Our target is a DUF503 domain-containing protein from Spartinivicinus. The site is a helical surface lined with acidic side chains, next to a hydrophobic patch where helix meets strand.

Here is the target: MVIQLLTLFFHLPGCRSLKEKRSRLGGLKDKFGRVTNVAITESDFHDLHQQAEWSVIIMAKDQSTVDRIIAQLELTIDQLDVLLIKITRERL

And here is our starting binder, a nanobody, numbered sequentially rather than by an antibody scheme: QVQLQESGGGLVQAGGSLRLSCAASGSKASRYPMGWYRQAPGKEREFVAGISRDGSTKYADSVKGRFTISRDNAKNTVYLQMNSLKPEDTAVYYCAVFSTFLSLETAIKLGLALYWGQGTQVTVSS

Structure prediction before any mutation:
């Protein structure tokens, strides 16, 4: 059993409201929020328009399954109107 | 987003050479490691060669010494020079863009790419 925590740090250039922020980032929750072995939530900077921190926990039987989900996450992020500044990974 | 366009495939006699090109377009195209996979009829897609952002290269054992991967960052284009071609090199060759969240080694091992090209056929006759 592998459990990994990813922390994603975003900058949202030109974002002027919390509504716009949620719209730019909503694809993450839409894509991964219903996956039973993935938990995802905004974890900091809730009131800032141009910054976001999201936390993702992935639980799977092996590291290769976790890595496939990470690649899907990266592809989803690449399609969003945000800049990923930093990602950290921690095995729990 | 990244879009990939391969070119340079074709028919060649054994012992011959071909040069494949893969042009990447999109605002983020230069940020990714890139490479080539191939798939022969009835076989699984297999890694051929990869090149990281800094120019570091990796090759499958079956092509070492015969194939050379290179990158022109100004044109966002990756090349595969294929020399001393053999009939077993016959396959559809796919350009790929690899993850930056995973190591290149892990992405290659798992056959994971963020984006794939449409493929170009290489046929080596004996």
């Amino acid at each position: 059993m592998v459990i990994q925590l990813l922390t994603l740090f975003f900058h949202l250039p030109g974002c002027r409201s919390l509504k716009e922020k949620r719209s730019r980032l909503g694809g993450l929750k839409d894509k991964f929020g219903r996956v039973t072995n993935v938990a995802i939530t905004e974890s900091d900077f809730h009131d800032l328009h141009q910054q976001a921190e999201w936390s993702v926990i992935i639980m799977a039987k092996d590291q290769s399954t976790v890595d496939r989900i990470i690649a899907q996450l990266e592809l989803t992020i690449d399609q969003l109107d945000v800049l990923l500044i930093k990602i950290t990974r921690e095995r729990l | 987003q990244v879009q990939l366009q391969e070119s340079g495939g074709g028919l060649v006699q054994a012992g011959g050479s071909l040069r494949l090109s893969c042009a990447a377009s999109g605002s983020k195209a230069s940020r990714y490691p890139m490479g080539w996979y191939r798939q022969a009829p009835g076989k699984e897609r297999e890694f051929v060669a990869g090149i990281s952002r800094d120019g570091s290269t990796k090759y499958a054992d079956s092509v070492k010494g015969r194939f050379t991967i290179s990158r022109d960052n100004a044109k966002n284009t990756v090349y595969l020079q294929m020399n001393s071609l053999k009939p077993e090199d016959t396959a559809v060759y796919y350009c790929a863009v690899f993850s930056t969240f995973l190591s290149l080694e892990t992405a290659i091992k798992l056959g994971l790419a963020l984006y794939w090209g449409q493929g170009t056929q290489v046929t080596v006759s004996s």

Nobody has measured binding here; every structure and outcome comes from a structure prediction model.

At the start, CDR3 makes most of the contacts. Binder F101 sits against target I70, E74, I77, L84 and I87, while binder L102, T106, L110, L112 and L114 lie along the helical surface. Binder S99 and T100 hydrogen-bond to target E74, and binder Y32 and Y115 to target D78. Every replacement is in the binder, and each mutant is built on the running best, initially this design.

## Mutant 1

We begin with F101Y and L110A, which come out far behind in the prediction. The model cannot place this mutant reliably, so we reason from the old contacts. Tyrosine may push a hydroxyl into the hydrophobic patch, and alanine may be too short to reach target S64 and D67.

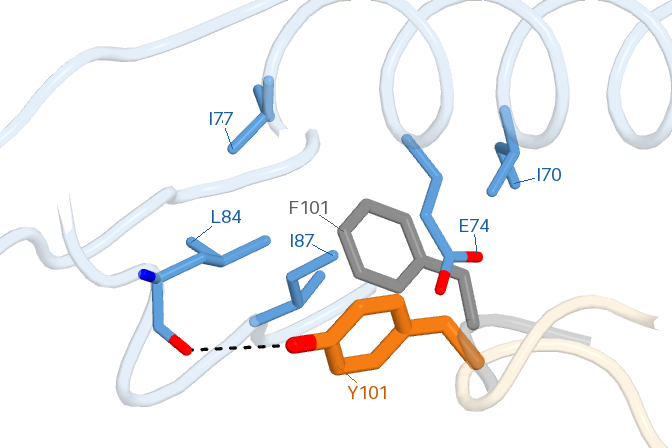
F101Y among target I70, E74, I77, L84 and I87, with the old side chain gray, the new one orange and target residues blue. Each close-up shows one of several predicted models, with close polar atoms joined by dashes; the text follows the consensus of the predictions, so the two can differ.

## Mutant 2

Y32W, F101L, L102D and T106S are predicted to impair binding severely. No dependable pose emerges. One suspect is the aspartate, which puts a negative charge where leucine lay against target I70 and the already negative D67.

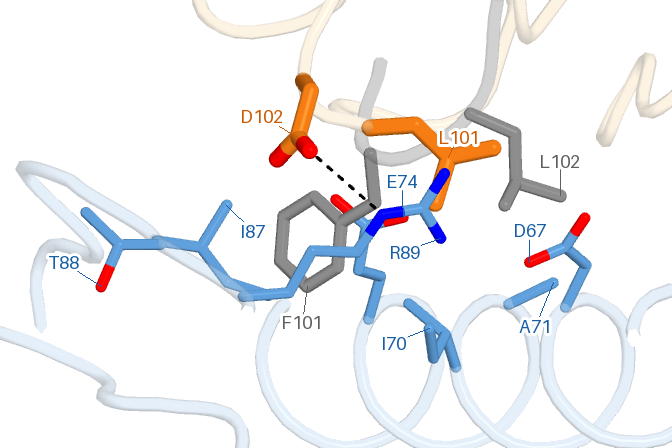
F101L and L102D, with target D67, I70, E74 and I87.

## Mutant 3

With K28Q, L102W, T106S and L112Q, the design is far inferior by the score. Its placement is uncertain. Tryptophan could crowd target D67 and I70, and glutamine may replace leucine's packing against target R68 poorly.

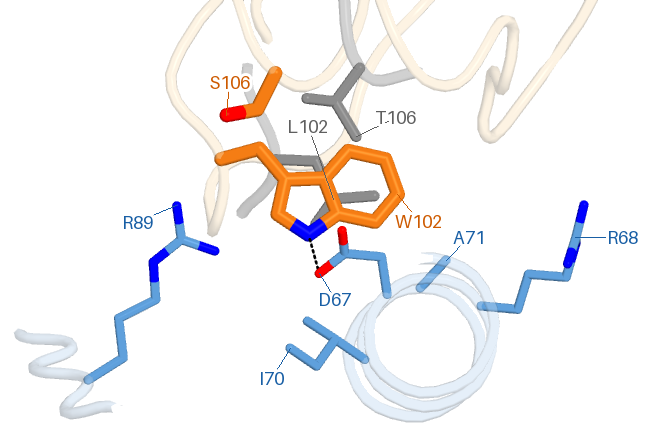
L102W and T106S near target D67, R68 and I70.

## Mutant 4

R31I in CDR1 and R53V in CDR2 are predicted to improve binding. Both trade a positive charge for a branched hydrophobic side chain. Neither position touches the target steadily, before or after, so the contacts don't explain the gain. We carry both forward.

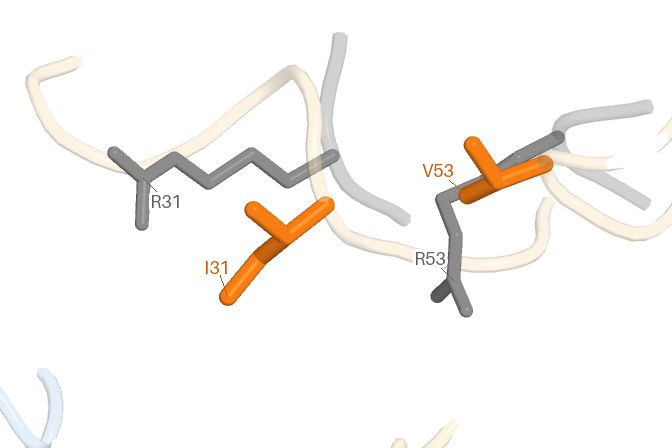
R31I and R53V, with no target residue near enough to draw.

## Mutant 5

Next, Y32S, L114I and Y115N fall far behind the running best in the prediction. We get no trustworthy complex. Both tyrosines were hydrogen-bonding to target D78, and their shorter substitutes probably cannot reach it.

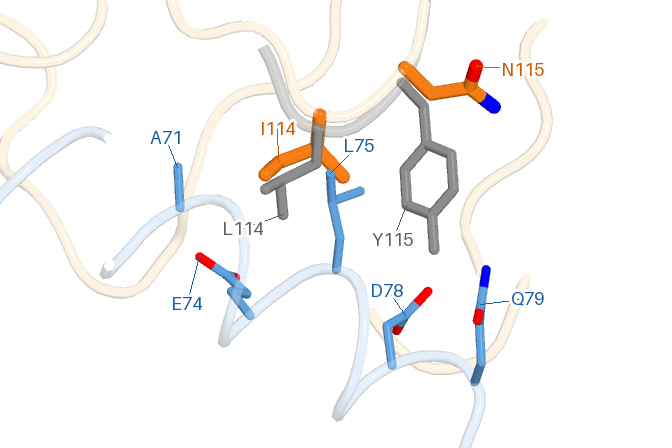
L114I and Y115N beside target A71, E74, L75 and D78.

## Mutant 6

The combination of K28N, Y32K, S99A and L110Q is inferior by the score. Binder K32 forms salt bridges with target E74 and D78, and binder N28 and Q110 find new hydrogen bonds. But alanine loses serine's bond to target E74, and binder Q1 and T106 let go of target D78 and D67, respectively. Perhaps those losses outweigh the gains.

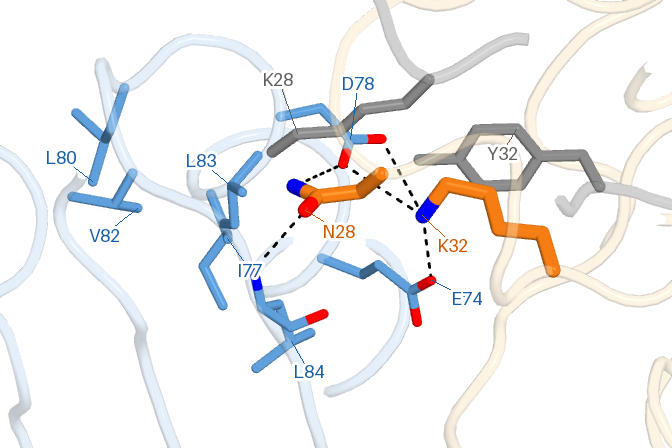
K28N and Y32K, with target E74, D78, V82 and L84.

## Mutant 7

K28R, F101L, L112K and L114F greatly impair predicted binding. The pose is unresolved. Leucine may underfill the hydrophobic patch, while lysine at 112 would bring a positive charge near target R68.

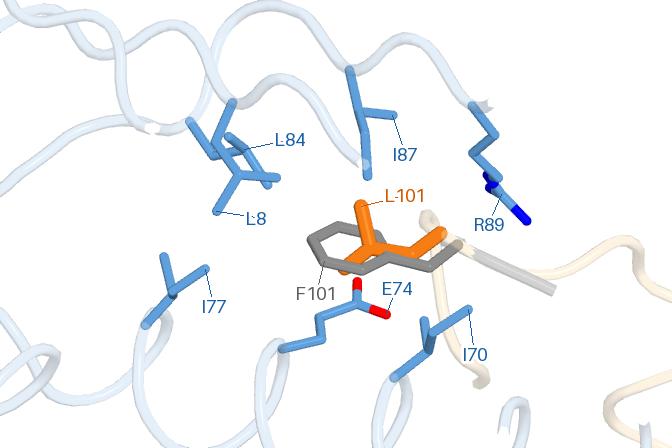
F101L amid target L8, I70, I77, L84 and I87.

## Mutant 8

Now take Y32F, F101Y and L114S: far inferior by the score, with no reliable pose. Notice where the hydroxyls go. One that bonded to target D78 disappears, and another appears at the hydrophobic patch, where burying it could be costly.

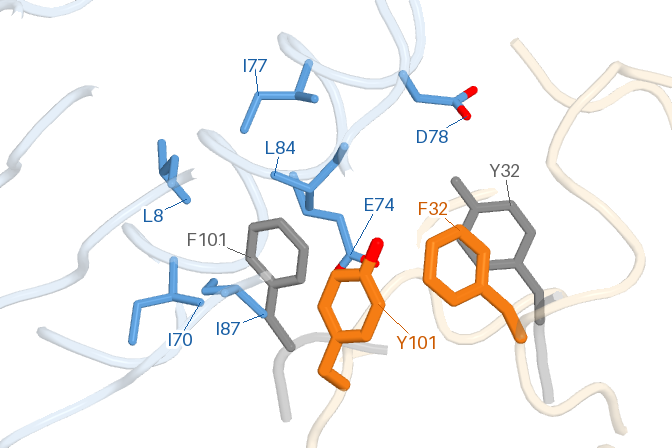
F101Y and Y32F laid onto the earlier design's pose, with target I70, I77, D78 and I87.

## Mutant 9

The prediction puts A107V, K109R and L110Y far behind. Positions 107 and 109 make no steady contact either way. At 110, leucine lay against target S64 and D67, but tyrosine keeps only S64, suggesting that the ring fits this spot less well.

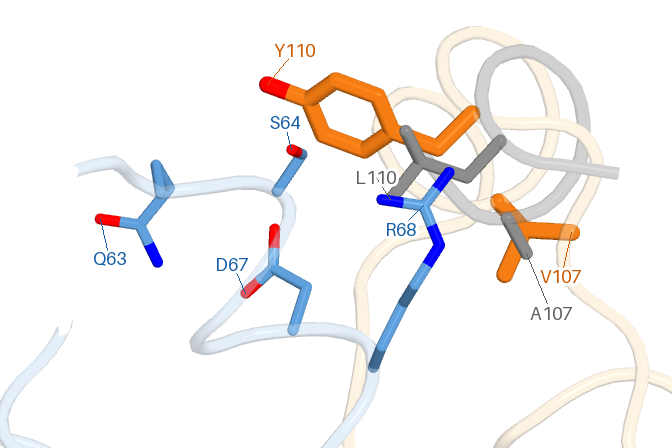
L110Y and A107V, with target Q63, S64, D67 and R68.

## Mutant 10

S99T with F101L is predicted to impair binding. Threonine preserves the hydrogen bond to target E74. Leucine keeps the backbone bonds and most of the packing, but no longer reaches target I77. That points toward the missing ring, though we cannot separate the two replacements.

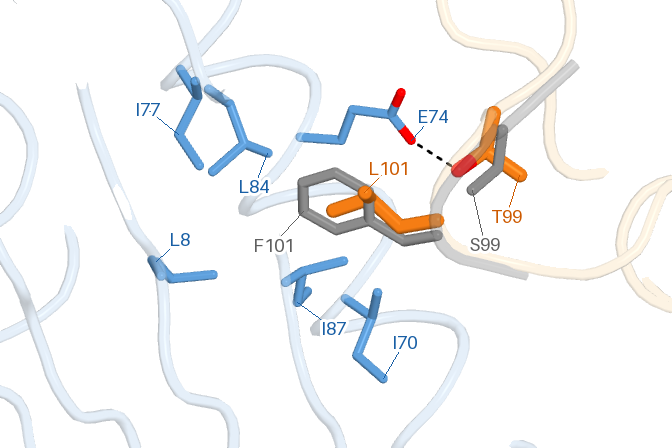
F101L and S99T beside target I70, E74, I77 and L84.

## Mutant 11

Y32F, F101R and L110M leave the design greatly inferior by the score. The model settles on no convincing arrangement. Arginine is a likely problem, since burying a charge among target I70, I77, L84 and I87 would mean stripping away its water.

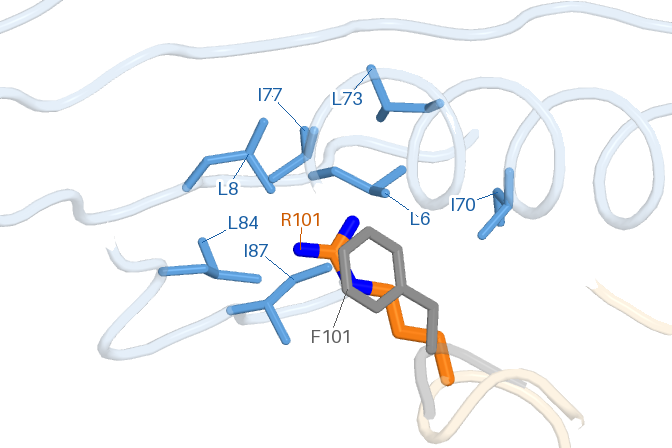
F101R laid onto the earlier design's pose, among target I70, L73, I77, L84 and I87.

## Mutant 12

K28R, A29V, Y32K and T100S come out ahead in the prediction. Position 28 swaps a hydrogen bond to the backbone of target V82 for a salt bridge with target D78. Position 32 goes from hydrogen-bonding to that aspartate to forming salt bridges with both it and target E74. Binder S100 keeps threonine's bonds, and V29 makes no steady contact.

Charge pairing plausibly helps, although Y32K also appears in mutant 6, so its company seems to matter. All four replacements join the running best.

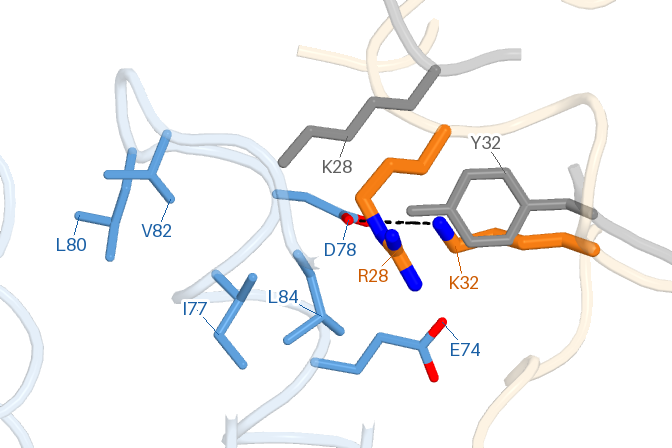
K28R and Y32K near target E74, D78 and V82.

## Mutant 13

For S27Y, S100A, L102W and T106N, predicted binding is sharply impaired. Without a credible pose, we can only infer why. Alanine removes a hydroxyl that bonded to target E74, tyrosine may disturb serine's bond to the backbone of target D78, and tryptophan may again be too bulky.

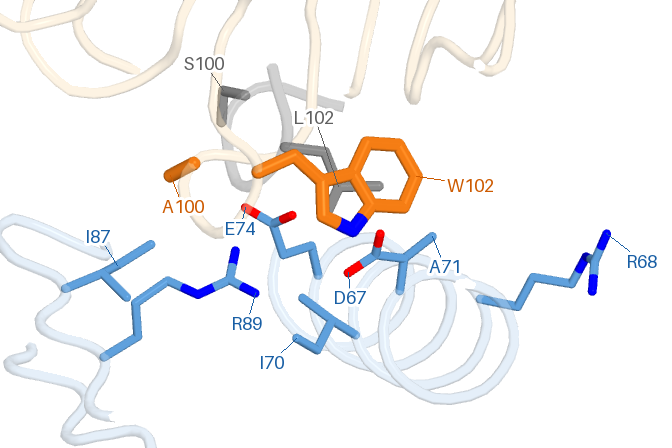
L102W and S100A, with target D67, I70 and E74.

## Mutant 14

By the score, L110E, L112Y and Y115R are far inferior. Glutamate hydrogen-bonds to target S64 but sits near target D67, where repulsion is likely. Tyrosine at 112 still rests against target R68. Arginine at 115 loses the hydrogen bond to target D78 and only grazes L75, so a positive charge does not guarantee a salt bridge.

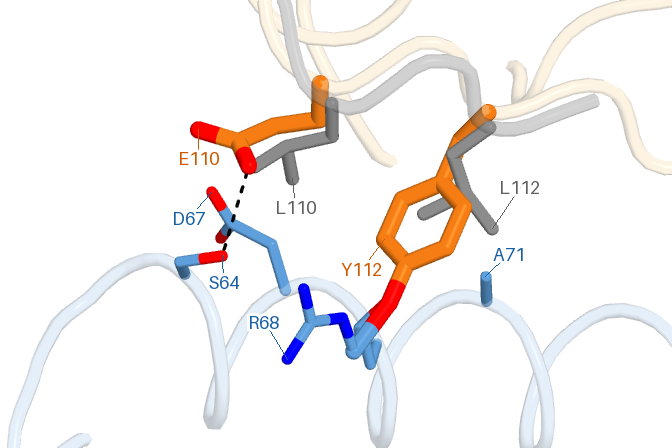
L112Y and L110E beside target S64, D67, R68 and A71.

## Mutant 15

Together, K58N, S99P and A113P are superior by the score. Proline at 99 gives up the hydrogen bond to target E74, and the other two positions have no steady contact before or after. The contacts offer no explanation, though prolines might stiffen CDR3 in a useful shape. We keep all three.

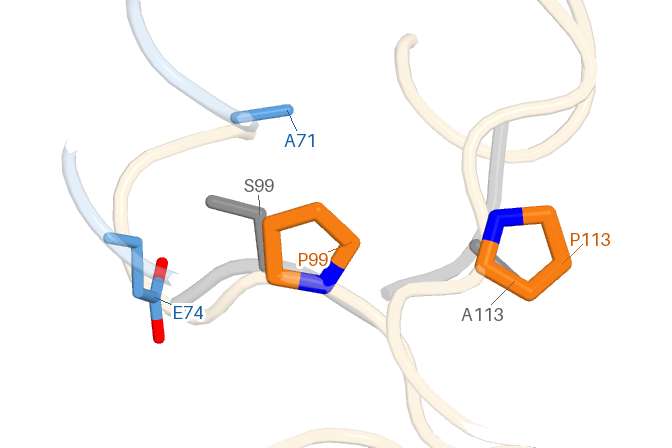
S99P and A113P, with target A71 and E74.

## Mutant 16

S27I, F101L and Y115S land far behind in the prediction. Positions 27 and 115 lose their hydrogen bonds to target D78, binder R28 loses its salt bridges, and leucine again misses target I77. Both the polar and hydrophobic parts of the interface appear to suffer.

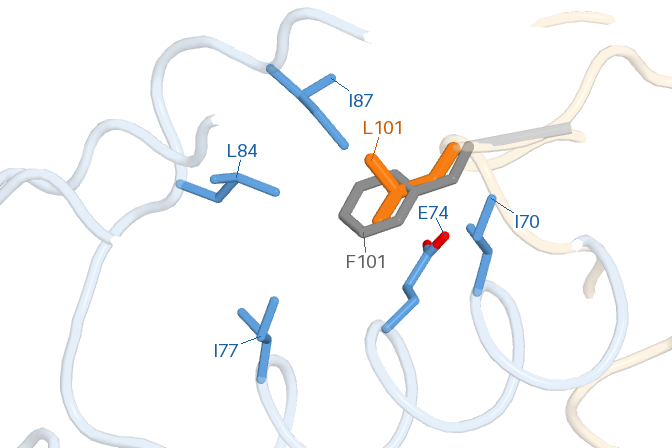
F101L among target I70, E74, I77, L84 and I87.

## Mutant 17

R28K, K32Y and P99S restore starting residues and, with L104F, are predicted to impair binding heavily. Lysine at 28 turns to the target's backbone, tyrosine merely brushes target D78, and both positions lose their salt bridges. Serine's recovered bond to target E74 apparently cannot compensate. Position 104 still has no steady contact.

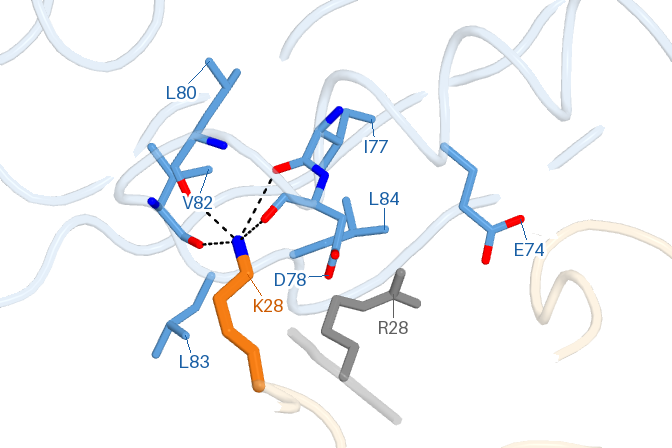
R28K near target E74, I77, D78, L80 and V82.

## Mutant 18

With S52T, P99R and F101L, the design comes out far behind in the prediction. Arginine presses against target A71 and E74, which proline hardly touched, and the pose shifts. Leucine meets target L73 but misses I77 and L84, while binder R28 loses its salt bridge to target E74. The bulk at 99 may be displacing the loop.

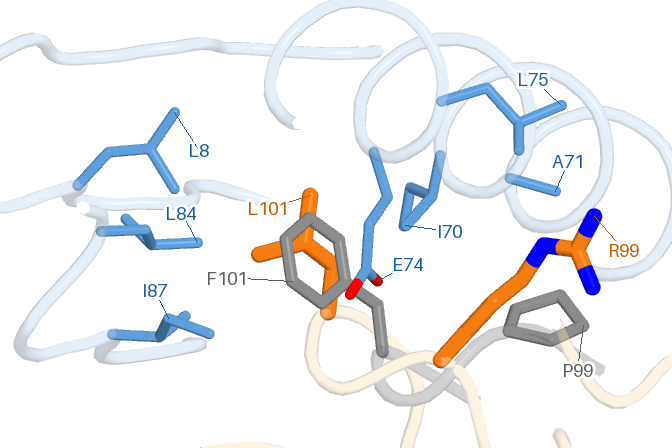
F101L and P99R, with target I70, A71, E74 and L84.

## What this target wants

The best design overall is mutant 15, far superior to the start by the score. It carries K28R, A29V, R31I, Y32K, R53V, K58N, S99P, T100S and A113P.

Here is its sequence: QVQLQESGGGLVQAGGSLRLSCAASGSRVSIKPMGWYRQAPGKEREFVAGISVDGSTNYADSVKGRFTISRDNAKNTVYLQMNSLKPEDTAVYYCAVFPSFLSLETAIKLGLPLYWGQGTQVTVSS

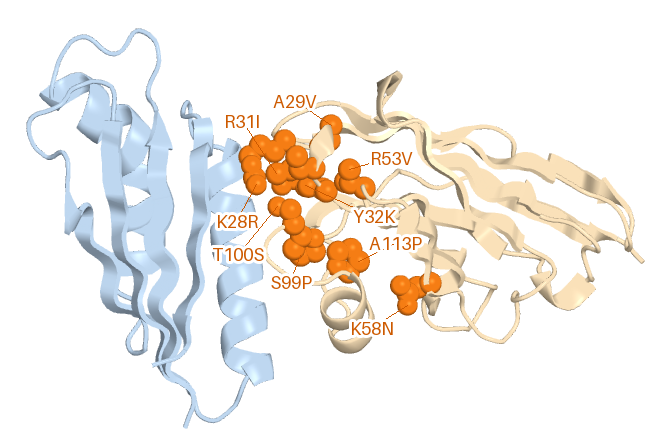
The whole final complex, with the target pale blue, the binder pale orange and side chains that differ from the start as orange spheres.

So what do the predictions favor? First, phenylalanine at binder position 101, spanning target I70, I77, L84 and I87 while its backbone bonds to E74 and R89. Every mutant that replaces it falls behind, though none changes it alone.

Second, they favor partners for target E74 and D78: arginine at binder position 28, lysine at 32, serines at 27 and 100, and tyrosine at 115. Third, they favor leucines at 102, 110, 112 and 114, with threonine at 106, along the helical surface. Prolines at 99 and 113 and hydrophobic residues at 31 and 53 accompany gains, for reasons the contacts leave open.

Because replacements come in groups, the cautions are inferences too. The predictions steer us away from smaller or more polar side chains at 101, acids beside target D67, large rings at 102 and 110, bulk at 99, and replacements that take away the partners of target D78.